# Design review: an antibody Fv against the splicing helicase BRR2

The target is the pre-mRNA-splicing helicase BRR2 from the *Fusarium incarnatum-equiseti* species complex, possibly a single domain of it. The binder is an antibody Fv, a heavy and a light variable domain, and residues are numbered sequentially along each chain.

Target sequence: MEDITYRPRTAATRAIFDSIITIVANNLGDVPHEVVCSTADAVLEYLKDDNIKGLDKKREVDDILGVTLRPKQWNGLVALGKKITDYGAQDDDENNSTA

Starting Fv, heavy then light chain: VH: QVQLVQSGAEVKKPGASVKVSCKASGYTFAFPRLSWVRQAPGQGLEWMGVINVKGNTEYAQKLQGRVTMTTDTSTSTAYMELRSLRSDDTAVYYCAREYRRGSDVWGQGTTVTVSS VL: DIQMTQSPSSLSASVGDRVTITCRASEDVYYWLSWYQQKPGKAPKLLIYAIDRLKTGVPSRFSGSGSGTDFTLTISSLQPEDFATYYCQQSYSGSTFGQGTKLEIK

Co-folded model of the target and the binder:
């Protein structure tokens, strides 16, 4: 079993994930970049989980970030998660890296 | 992969305090949510509390006022301090990383013995 | 606090048996229910999260089901390595573990 940290494979998915990172960084404040990135990965995993309903999903993301996201911020994150999922469907077969 | 390595065993007297550390190692890792769970000899698991990456905490009601959980994100280390120790605080103390509120990575455990 | 009641507290079964362990919450815990396996001298190991989601690497003979306040862990065909104590955990409001179920293999 591999360590699963999201690693964008294209310029498009990198740009989308960078936008998620920016939102996470803005909410976390002054923490190391590695913490921002791993938090963004956890946020993305929640955004992609179809078994968690919308309000429960937001509760989890709010909890990870230590804030209560305003609707505009939350809707923005949801949209980014959808975009990265849509693009990732094209490249999913080669996303695993070997340590 | 991701590992949580805890500080070593401790022997304390009643009334003292103990501070257990939990360091993430392996692949670069942060603590989105990290919980502490203890287990007295021959007993079940007891949740103590949780801390997120911003340092927000929630403690078990039983321990409120005696426990403090902190993180140092620059060293990927979490700490749990339990004060005013009693003999029934004798237990193995675990840190655990949470994903979807399931504890998917556990430290090896730290034995704390409280005896007069 | 939300109370979690497991049953049975212990049981013995033969290799190949279907084993069912139940967990009852004092109030609705929604999706925030997980199951753990613990062997003597070891840290617990997550089996199932979010009621029925199998953690990667956990054998498919393990499954979870339930909703609201009543939850079930099922082992469809018991193996010798399944000797352990099993815990449920709610994480909806704070967190609470069940008392544990000790499973012995005969």
């Amino acid at each position: 079993m591999e360590d699963i940290t999201y690693r964008p494979r294209t310029a498009a998915t990198r740009a989308i994930f960078d936008s998620i990172i920016t939102i996470v960084a803005n909410n976390l404040g002054d923490v190391p970049h590695e913490v921002v990135c791993s938090t963004a990965d956890a946020v993305l995993e929640y955004l992609k989980d179809d078994n968690i309903k919308g309000l429960d999903k937001k509760r989890e993301v709010d909890d990870i970030l230590g804030v209560t996201l305003r609707p505009k911020q939350w809707n923005g994150l949801v949209a980014l998660g959808k975009k990265i999922t849509d693009y990732g469907a094209q490249d999913d077969d080669e996303n695993n890296s070997t340590a | 992969q991701v590992q949580l390595v805890q500080s070593g065993a401790e022997v304390k007297k009643p009334g003292a305090s103990v501070k257990v550390s939990c360091k993430a190692s392996g692949y670069t890792f942060a603590f989105p949510r990290l919980s502490w769970v203890r287990q007295a000899p021959g007993q079940g698991l007891e949740w103590m509390g949780v801390i997120n990456v911003k340092g927000n905490t929630e403690y078990a009601q039983k321990l409120q006022g005696r426990v403090t959980m902190t993180t140092d994100t620059s060293t990927s280390t979490a700490y749990m301090e339990l004060r005013s120790l009693r003999s029934d605080d004798t237990a193995v103390y675990y840190c655990a990383r949470e994903y979807r509120r399931g504890s998917d990575v556990w430290g090896q455990g730290t034995t704390v013995t409280v005896s007069s | 606090d939300i109370q979690m009641t497991q049953s049975p507290s212990s049981l013995s079964a033969s290799v190949g048996d279907r084993v069912t362990i139940t967990c009852r919450a004092s109030e609705d815990v929604y999706y925030w229910l997980s199951w753990y396996q613990q062997k003597p001298g070891k840290a617990p190991k997550l089996l199932i999260y979010a009621i029925d989601r199998l953690k990667t690497g956990v054998p498919s003979r393990f499954s979870g089901s339930g909703s609201g306040t009543d939850f079930t862990l099922t082992i469809s065909s018991l193996q010798p390595e399944d000797f352990a104590t099993y815990y449920c955990q709610q994480s909806y409001s704070g967190s609470t573990f069940g008392q544990g179920t000790k499973l012995e293999i005969k």

No laboratory affinity measurements support what follows: the structures and the binding outcomes alike are computed predictions.

The site combines helices and loops and is rich in acid. Target Glu34, Asp41, Glu45, Asp49, Asp56, Glu60 and Asp63 all lie within it, with nonpolar neighbors such as target Leu28, Ile52 and Ile64, and a basic residue, target Arg59. In the starting model, heavy Arg33, Arg100 and Arg101 formed salt bridges with target acids, as did light Arg53. Heavy Asn52 and Lys54 hydrogen-bonded to the target backbone, and light Tyr31, Trp32 and Tyr92 covered the area around target Asp56, Arg59 and Glu60.

## 1. Heavy arginine 33 to isoleucine

This mutant replaced arginine 33 in CDR-H1 with isoleucine, and it was predicted to bind worse than the starting design, which remained the baseline. Heavy Arg33 had rested against target Asp63 and formed a salt bridge with it. With isoleucine, the model could not place the interface confidently, so no replacement contacts can be described. The likely problem is that a nonpolar side chain cannot pair with the acid.

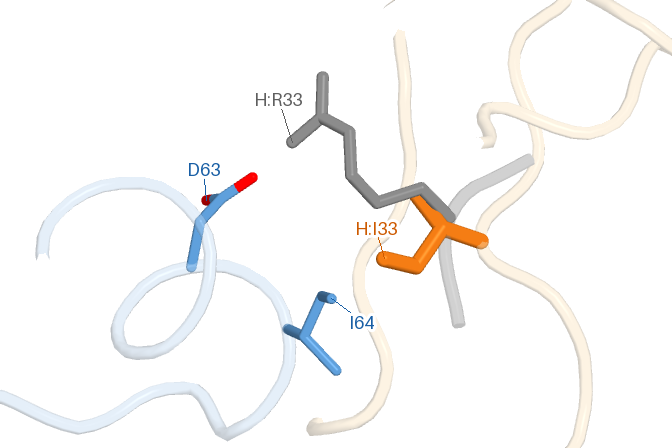
Heavy arginine 33 to isoleucine, with the old side chain gray, the new one orange and target Asp63 and Ile64 blue, the variant being laid onto the earlier design's pose. Each close-up shows one of several predicted models, with close polar atoms joined by dashes; the text counts only contacts that most of the models share.

## 2. Heavy arginine 33 to histidine

Here the same arginine became histidine, and predicted binding was again reduced; the starting design stayed as the baseline. The contact at stake was the same salt bridge with target Asp63, and again the interface could not be placed with confidence. Histidine is polar but shorter than arginine and mostly uncharged at neutral pH, which probably makes it a weaker partner for an acid.

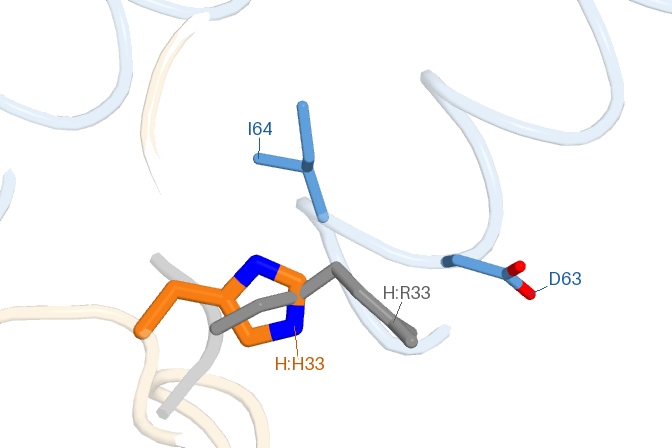
Heavy arginine 33 to histidine, shown with target Asp63 and Ile64.

## 3. Heavy glutamate 58 to lysine, heavy tyrosine 99 to arginine, light tyrosine 31 to asparagine

This mutant carried three substitutions, in CDR-H2, CDR-H3 and CDR-L1, and together they were predicted to improve binding by a large margin. It became the new baseline.

Heavy Tyr99 had hydrogen-bonded to target Glu45 and lain against it; Arg99 instead formed a salt bridge with target Asp41. Light Tyr31 had rested on target Asp56, whereas the side chain of Asn31 hydrogen-bonded to the backbone of target Asn51. Heavy residue 58 had no steady target contact before or after.

The neighboring arginines rearranged too. Heavy Arg33 added a salt bridge with target Glu60. Heavy Arg101 gained one with target Asp49 as Arg100 gave up its own there and moved against target Glu45.

The added positive charge probably suits this acidic site, but the three substitutions were not separated, so none can be credited alone.

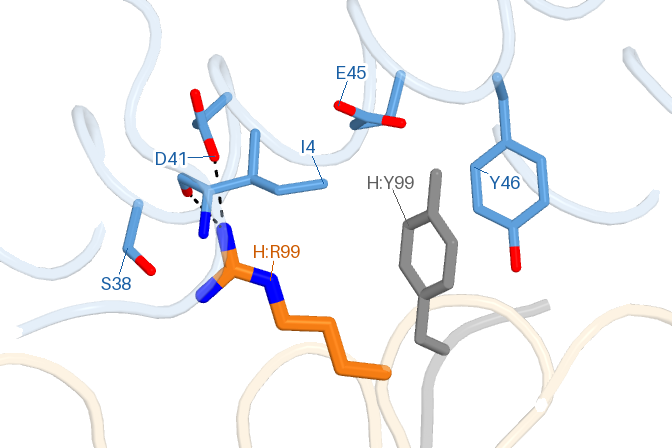
Heavy tyrosine 99 to arginine, shown with target Ile4, Ser38, Asp41, Glu45 and Tyr46.

## 4. Heavy aspartate 104 to glutamate

Lengthening this CDR-H3 acid by one carbon was predicted to hurt binding, so the triple mutant remained the baseline. Heavy Asp104 had sat near target Asp3, a pairing of like charges, and Glu104 had no steady target contact. Relief from that repulsion might have been expected to help, so this contact does not explain the result. Elsewhere, light Trp32 lost its hydrogen bond to target Glu60, which may have contributed.

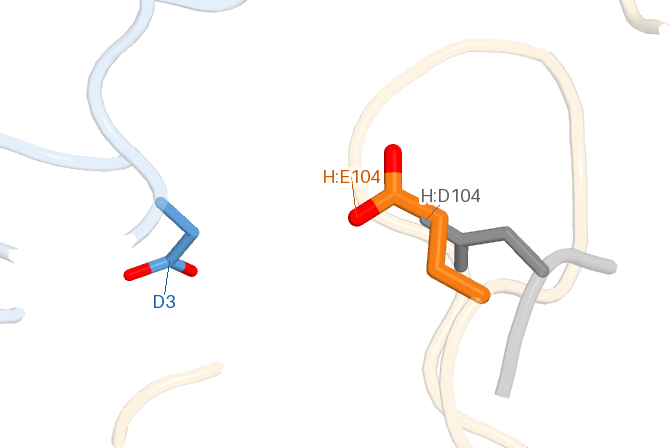
Heavy aspartate 104 to glutamate, shown with target Asp3.

## 5. Heavy arginine 101 to lysine

With lysine at this CDR-H3 position, predicted binding was essentially unchanged, and the baseline was kept. Heavy Arg101 had formed a salt bridge with target Asp49 and rested on target Ile52; Lys101 lay against target Glu45 instead.

Other contacts were exchanged around it. Heavy Arg100 lost its salt bridge with target Glu45 but lay against target Tyr46 and made a hydrogen bond to it through its own backbone. Heavy Val53 reached target Val35, while light Trp32 lost its contacts with target Asp56 and Glu60. Lysine keeps the positive charge, which may be why the change was tolerated.

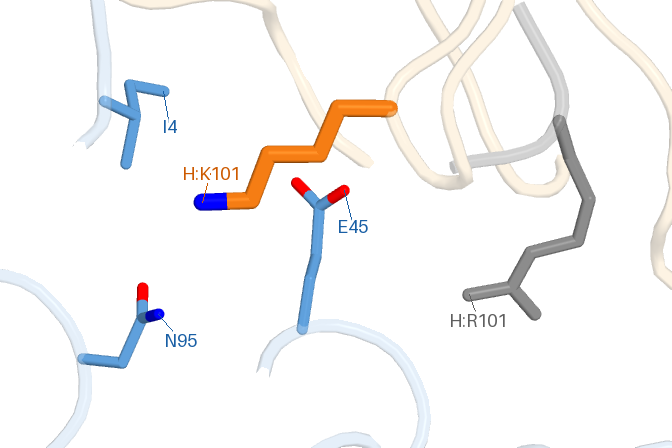
Heavy arginine 101 to lysine, shown with target Ile4, Glu45 and Asn95, the old binder being laid onto the new pose.

## 6. Heavy tyrosine 27 to histidine

This CDR-H1 substitution was predicted to be harmless, leaving binding about the same and the baseline in place. Heavy Tyr27 had only grazed target Glu34 and Val35, and His27 only grazed Glu34. Heavy Val53 gained contact with target Val35. A side chain at the margin of the interface probably has little to lose.

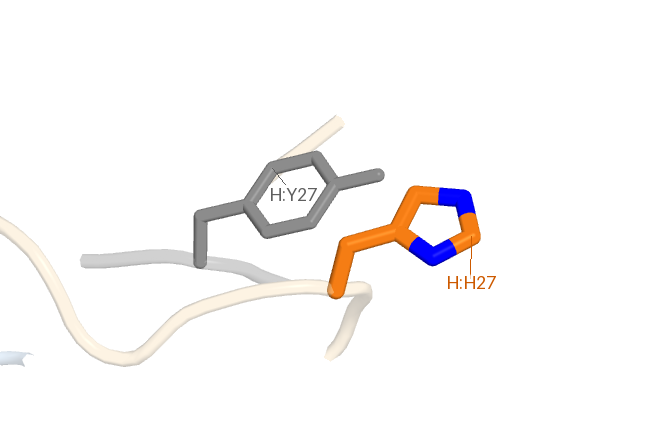
Heavy tyrosine 27 to histidine, where no target residue is close enough to be drawn.

## 7. Light tyrosine 92 to tryptophan

Exchanging one aromatic residue for a larger one in CDR-L3 was predicted to reduce affinity greatly, and the baseline stood. Light Tyr92 had hydrogen-bonded to target Asp56, lain across target Asp56 and Arg59, and made a further hydrogen bond to Arg59 through its own backbone. The tryptophan mutant gave no trustworthy placement of the interface. Tryptophan lacks tyrosine's hydroxyl and is bulkier, but the contacts cannot show whether either difference caused the drop.

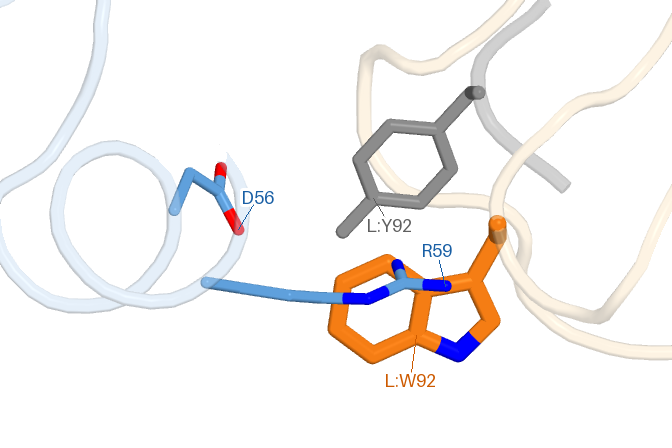
Light tyrosine 92 to tryptophan, shown with target Asp56 and Arg59.

## 8. Heavy arginine 100 to leucine

Leucine at this CDR-H3 position was predicted to bind worse, so the baseline did not change. Heavy Arg100 had formed a salt bridge with target Glu45. Leu100 lay against target Met1, Glu45 and Tyr46, and its backbone hydrogen-bonded to Tyr46.

The whole pose shifted, and the light chain lost two hydrogen bonds: Trp32 to target Glu60 and Tyr92 to target Asp56. A nonpolar side chain may be a poor match for the acid here, even though it found more neighbors.

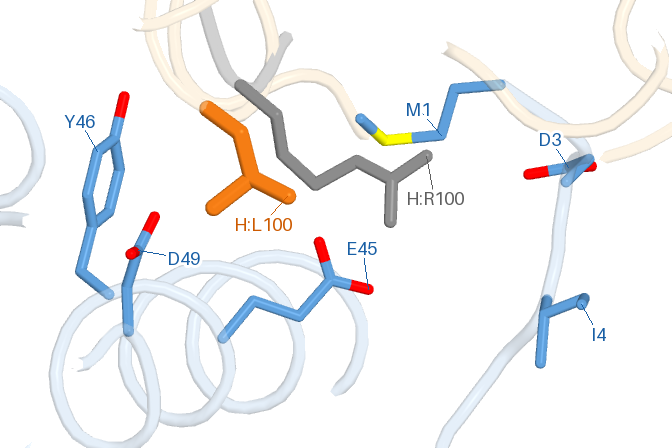
Heavy arginine 100 to leucine, shown with target Met1, Asp3, Ile4, Glu45, Tyr46 and Asp49.

## 9. Light tyrosine 30 to arginine

Arginine in place of tyrosine at this CDR-L1 position was predicted to enhance affinity, and the mutant became the new baseline. Light Tyr30 had made only slight contact with target Lys53, while Arg30 formed a salt bridge with target Asp56. Heavy Phe29 also came to rest on target Val35, and heavy Asp104 no longer sat close to target Asp3. The new charge pairing with Asp56 is the most likely reason for the gain.

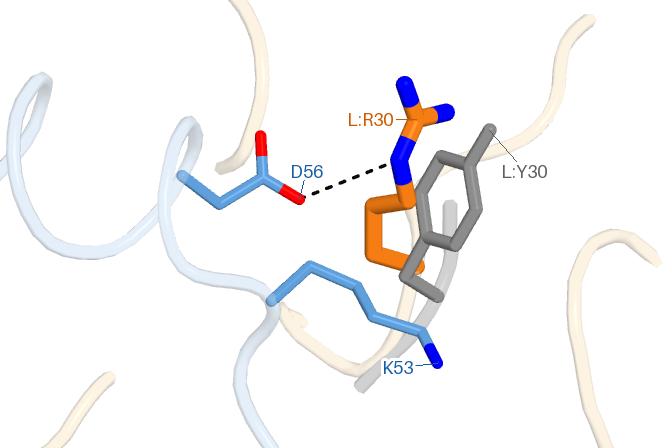
Light tyrosine 30 to arginine, shown with target Lys53 and Asp56.

## 10. Heavy arginine 100 to histidine

On the updated baseline, histidine at heavy position 100 left predicted binding about the same, so it was not carried forward. His100 still lay against target Glu45 but lacked arginine's salt bridge with it, and heavy Phe29 lost its contact with target Val35. Histidine stays polar, which may be enough beside this acid.

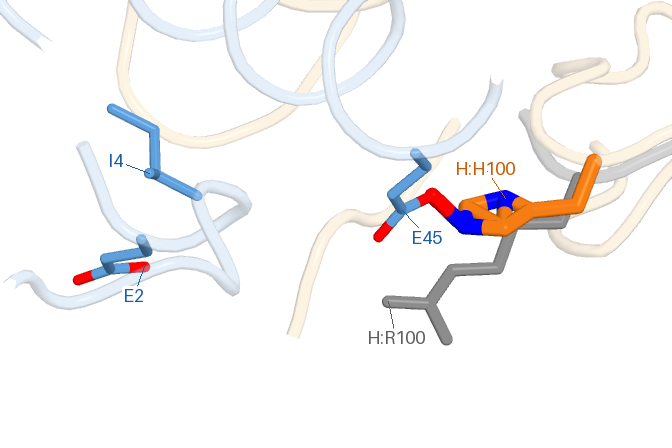
Heavy arginine 100 to histidine, shown with target Glu2, Ile4 and Glu45.

## 11. Light lysine 55 to glutamate

Reversing the charge at this CDR-L2 position was expected to be harmless: predicted binding was unchanged, and so was the baseline. Neither Lys55 nor Glu55 had a steady target contact. The position probably lies too far from the main contacts for its charge to matter much.

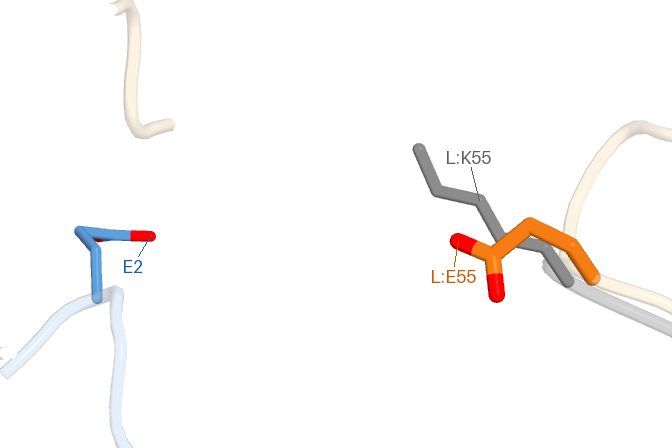
Light lysine 55 to glutamate, shown with target Glu2.

## 12. Heavy arginine 100 to asparagine

Asparagine at heavy position 100 was predicted to improve binding, and this mutant became the new baseline. Asn100 kept its place against target Glu45 but gave up arginine's salt bridge. Heavy Arg99 then formed a salt bridge with Glu45, and heavy Arg33 gained a hydrogen bond to target Tyr46. Heavy Arg101 lost its contact with Tyr46. The smaller, uncharged asparagine may leave Glu45 free to pair with Arg99.

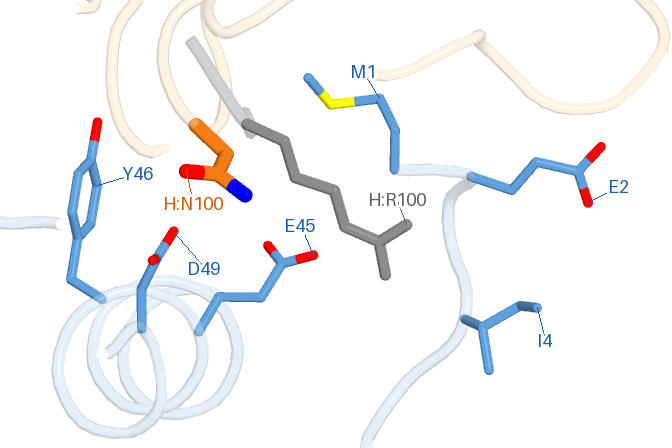
Heavy arginine 100 to asparagine, shown with target Met1, Glu2, Ile4, Glu45, Tyr46 and Asp49.

## 13. Heavy arginine 33 to isoleucine, on the updated baseline

The substitution of the first mutant was repeated here, and predicted binding was reduced far below the baseline, which was retained. Heavy Arg33 now had more to lose: salt bridges with target Glu60 and Asp63, a hydrogen bond to target Tyr46, and contact with target Ile64. With isoleucine, the interface again could not be placed confidently. An uncharged, nonpolar side chain can replace neither the salt bridges nor the hydrogen bond.

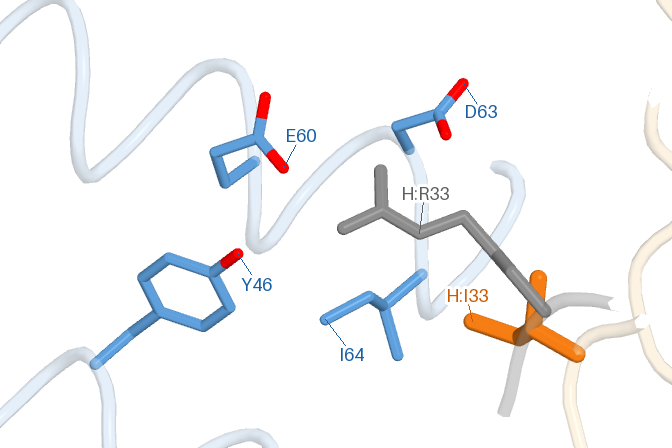
Heavy arginine 33 to isoleucine, shown with target Tyr46, Glu60, Asp63 and Ile64, the variant being laid onto the earlier design's pose.

## 14. Light arginine 53 to leucine, light threonine 56 to serine, light tyrosine 92 to tryptophan

These three light-chain substitutions together left predicted binding about the same, and the baseline was kept. Leu53 lost arginine's salt bridge with target Asp49, and Ser56 lost a marginal contact with target Glu2. Trp92 kept its place on target Asp56 and Arg59 and its backbone's hydrogen bond to Arg59, but not the hydrogen bond to Asp56.

Light Arg30 gained contact with Asp56, while heavy Arg97 lost a salt bridge with target Asp3. Tryptophan 92 had been far worse alone on an earlier baseline. Both the baseline and the companion substitutions differed here, so the reason for its tolerance remains open.

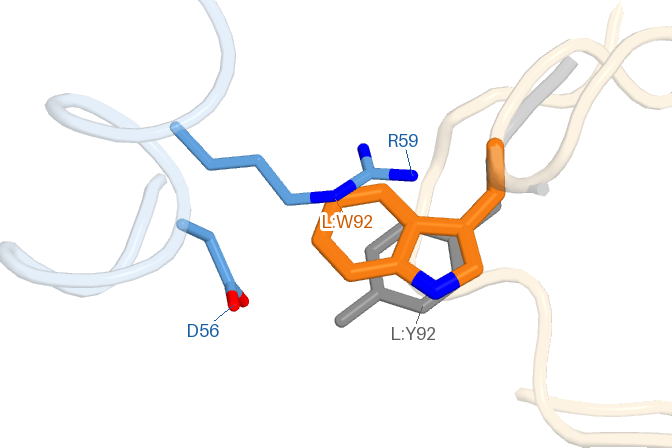
Light tyrosine 92 to tryptophan, shown with target Asp56 and Arg59.

## 15. Light tyrosine 92 to aspartate

Aspartate at this position was predicted to be very harmful, and the baseline stayed in place. Asp92 had no steady target contact, so tyrosine's contacts with target Asp56 and Arg59 were gone. Light Trp32 also moved off Asp56, and heavy Arg101 exchanged its salt bridge with target Asp49 for one with target Glu60. A small acid cannot supply tyrosine's aromatic surface, and its charge is likely unwelcome near Asp56.

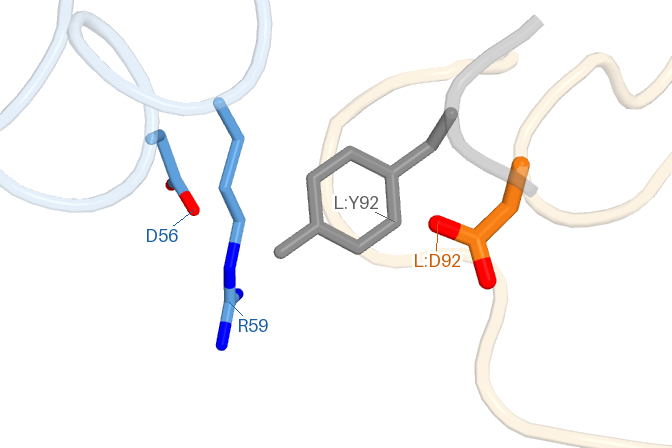
Light tyrosine 92 to aspartate, shown with target Asp56 and Arg59.

## 16. Heavy asparagine 52 to tyrosine, heavy arginine 99 to histidine, heavy arginine 101 to leucine

This triple mutant was predicted to bind far worse, leaving the baseline as it was. Tyr52 rested on target Asp63 and Ile64 but lost asparagine's hydrogen bond to the backbone of Asp63. His99 lost the salt bridges with target Asp41 and Glu45, and Leu101 lost the one with target Asp49.

The pose shifted, and heavy Arg33 lost its salt bridge with Asp63. Removing two arginines from an acidic surface probably hurt, though the share of each substitution is unknown.

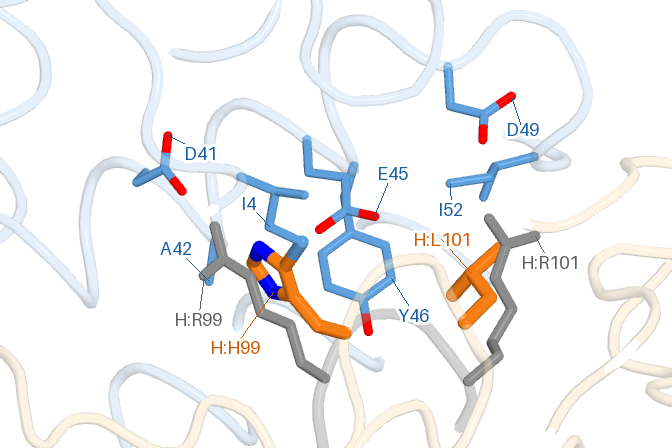
Heavy arginine 99 to histidine and arginine 101 to leucine, shown with target Ile4, Asp41, Ala42, Glu45, Tyr46, Asp49 and Ile52.

## The final design

The overall best was the mutant with heavy asparagine 100, built on the earlier gains. It differs from the start by heavy Lys58, Arg99 and Asn100 and light Arg30 and Asn31, and it is predicted to bind far better.

Final Fv, heavy then light chain: VH: QVQLVQSGAEVKKPGASVKVSCKASGYTFAFPRLSWVRQAPGQGLEWMGVINVKGNTKYAQKLQGRVTMTTDTSTSTAYMELRSLRSDDTAVYYCARERNRGSDVWGQGTTVTVSS VL: DIQMTQSPSSLSASVGDRVTITCRASEDVRNWLSWYQQKPGKAPKLLIYAIDRLKTGVPSRFSGSGSGTDFTLTISSLQPEDFATYYCQQSYSGSTFGQGTKLEIK

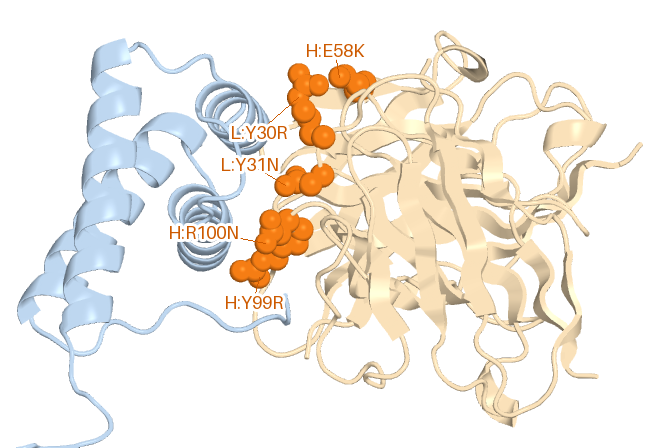
The whole final complex, with the target pale blue, the binder pale orange and the side chains that differ from the start as orange spheres.

## What this target wants from a binder

The predictions favor positive charge placed to meet the target's acids. The clearest case is heavy position 33, where arginine serves target Glu60 and Asp63: isoleucine failed on two baselines and histidine on one. Light position 30 also favors arginine, facing target Asp56. Arginine at heavy 99 fits the pattern, but it was only ever changed alongside other residues.

More charge is not always better. At heavy 100, beside target Glu45, asparagine was favored over arginine, histidine matched arginine, and leucine was worse. At heavy 101, lysine did as well as arginine; leucine appeared only in a harmful combination.

Light position 92 favors tyrosine, which spans target Asp56 and Arg59. Aspartate should be avoided there, and tryptophan treated with caution, since its outcome depended on context. Heavy 104 favored aspartate over glutamate for reasons the contacts leave unclear. Heavy 27 and light 55 tolerated the single changes tried, so they offer freedom but little evident leverage.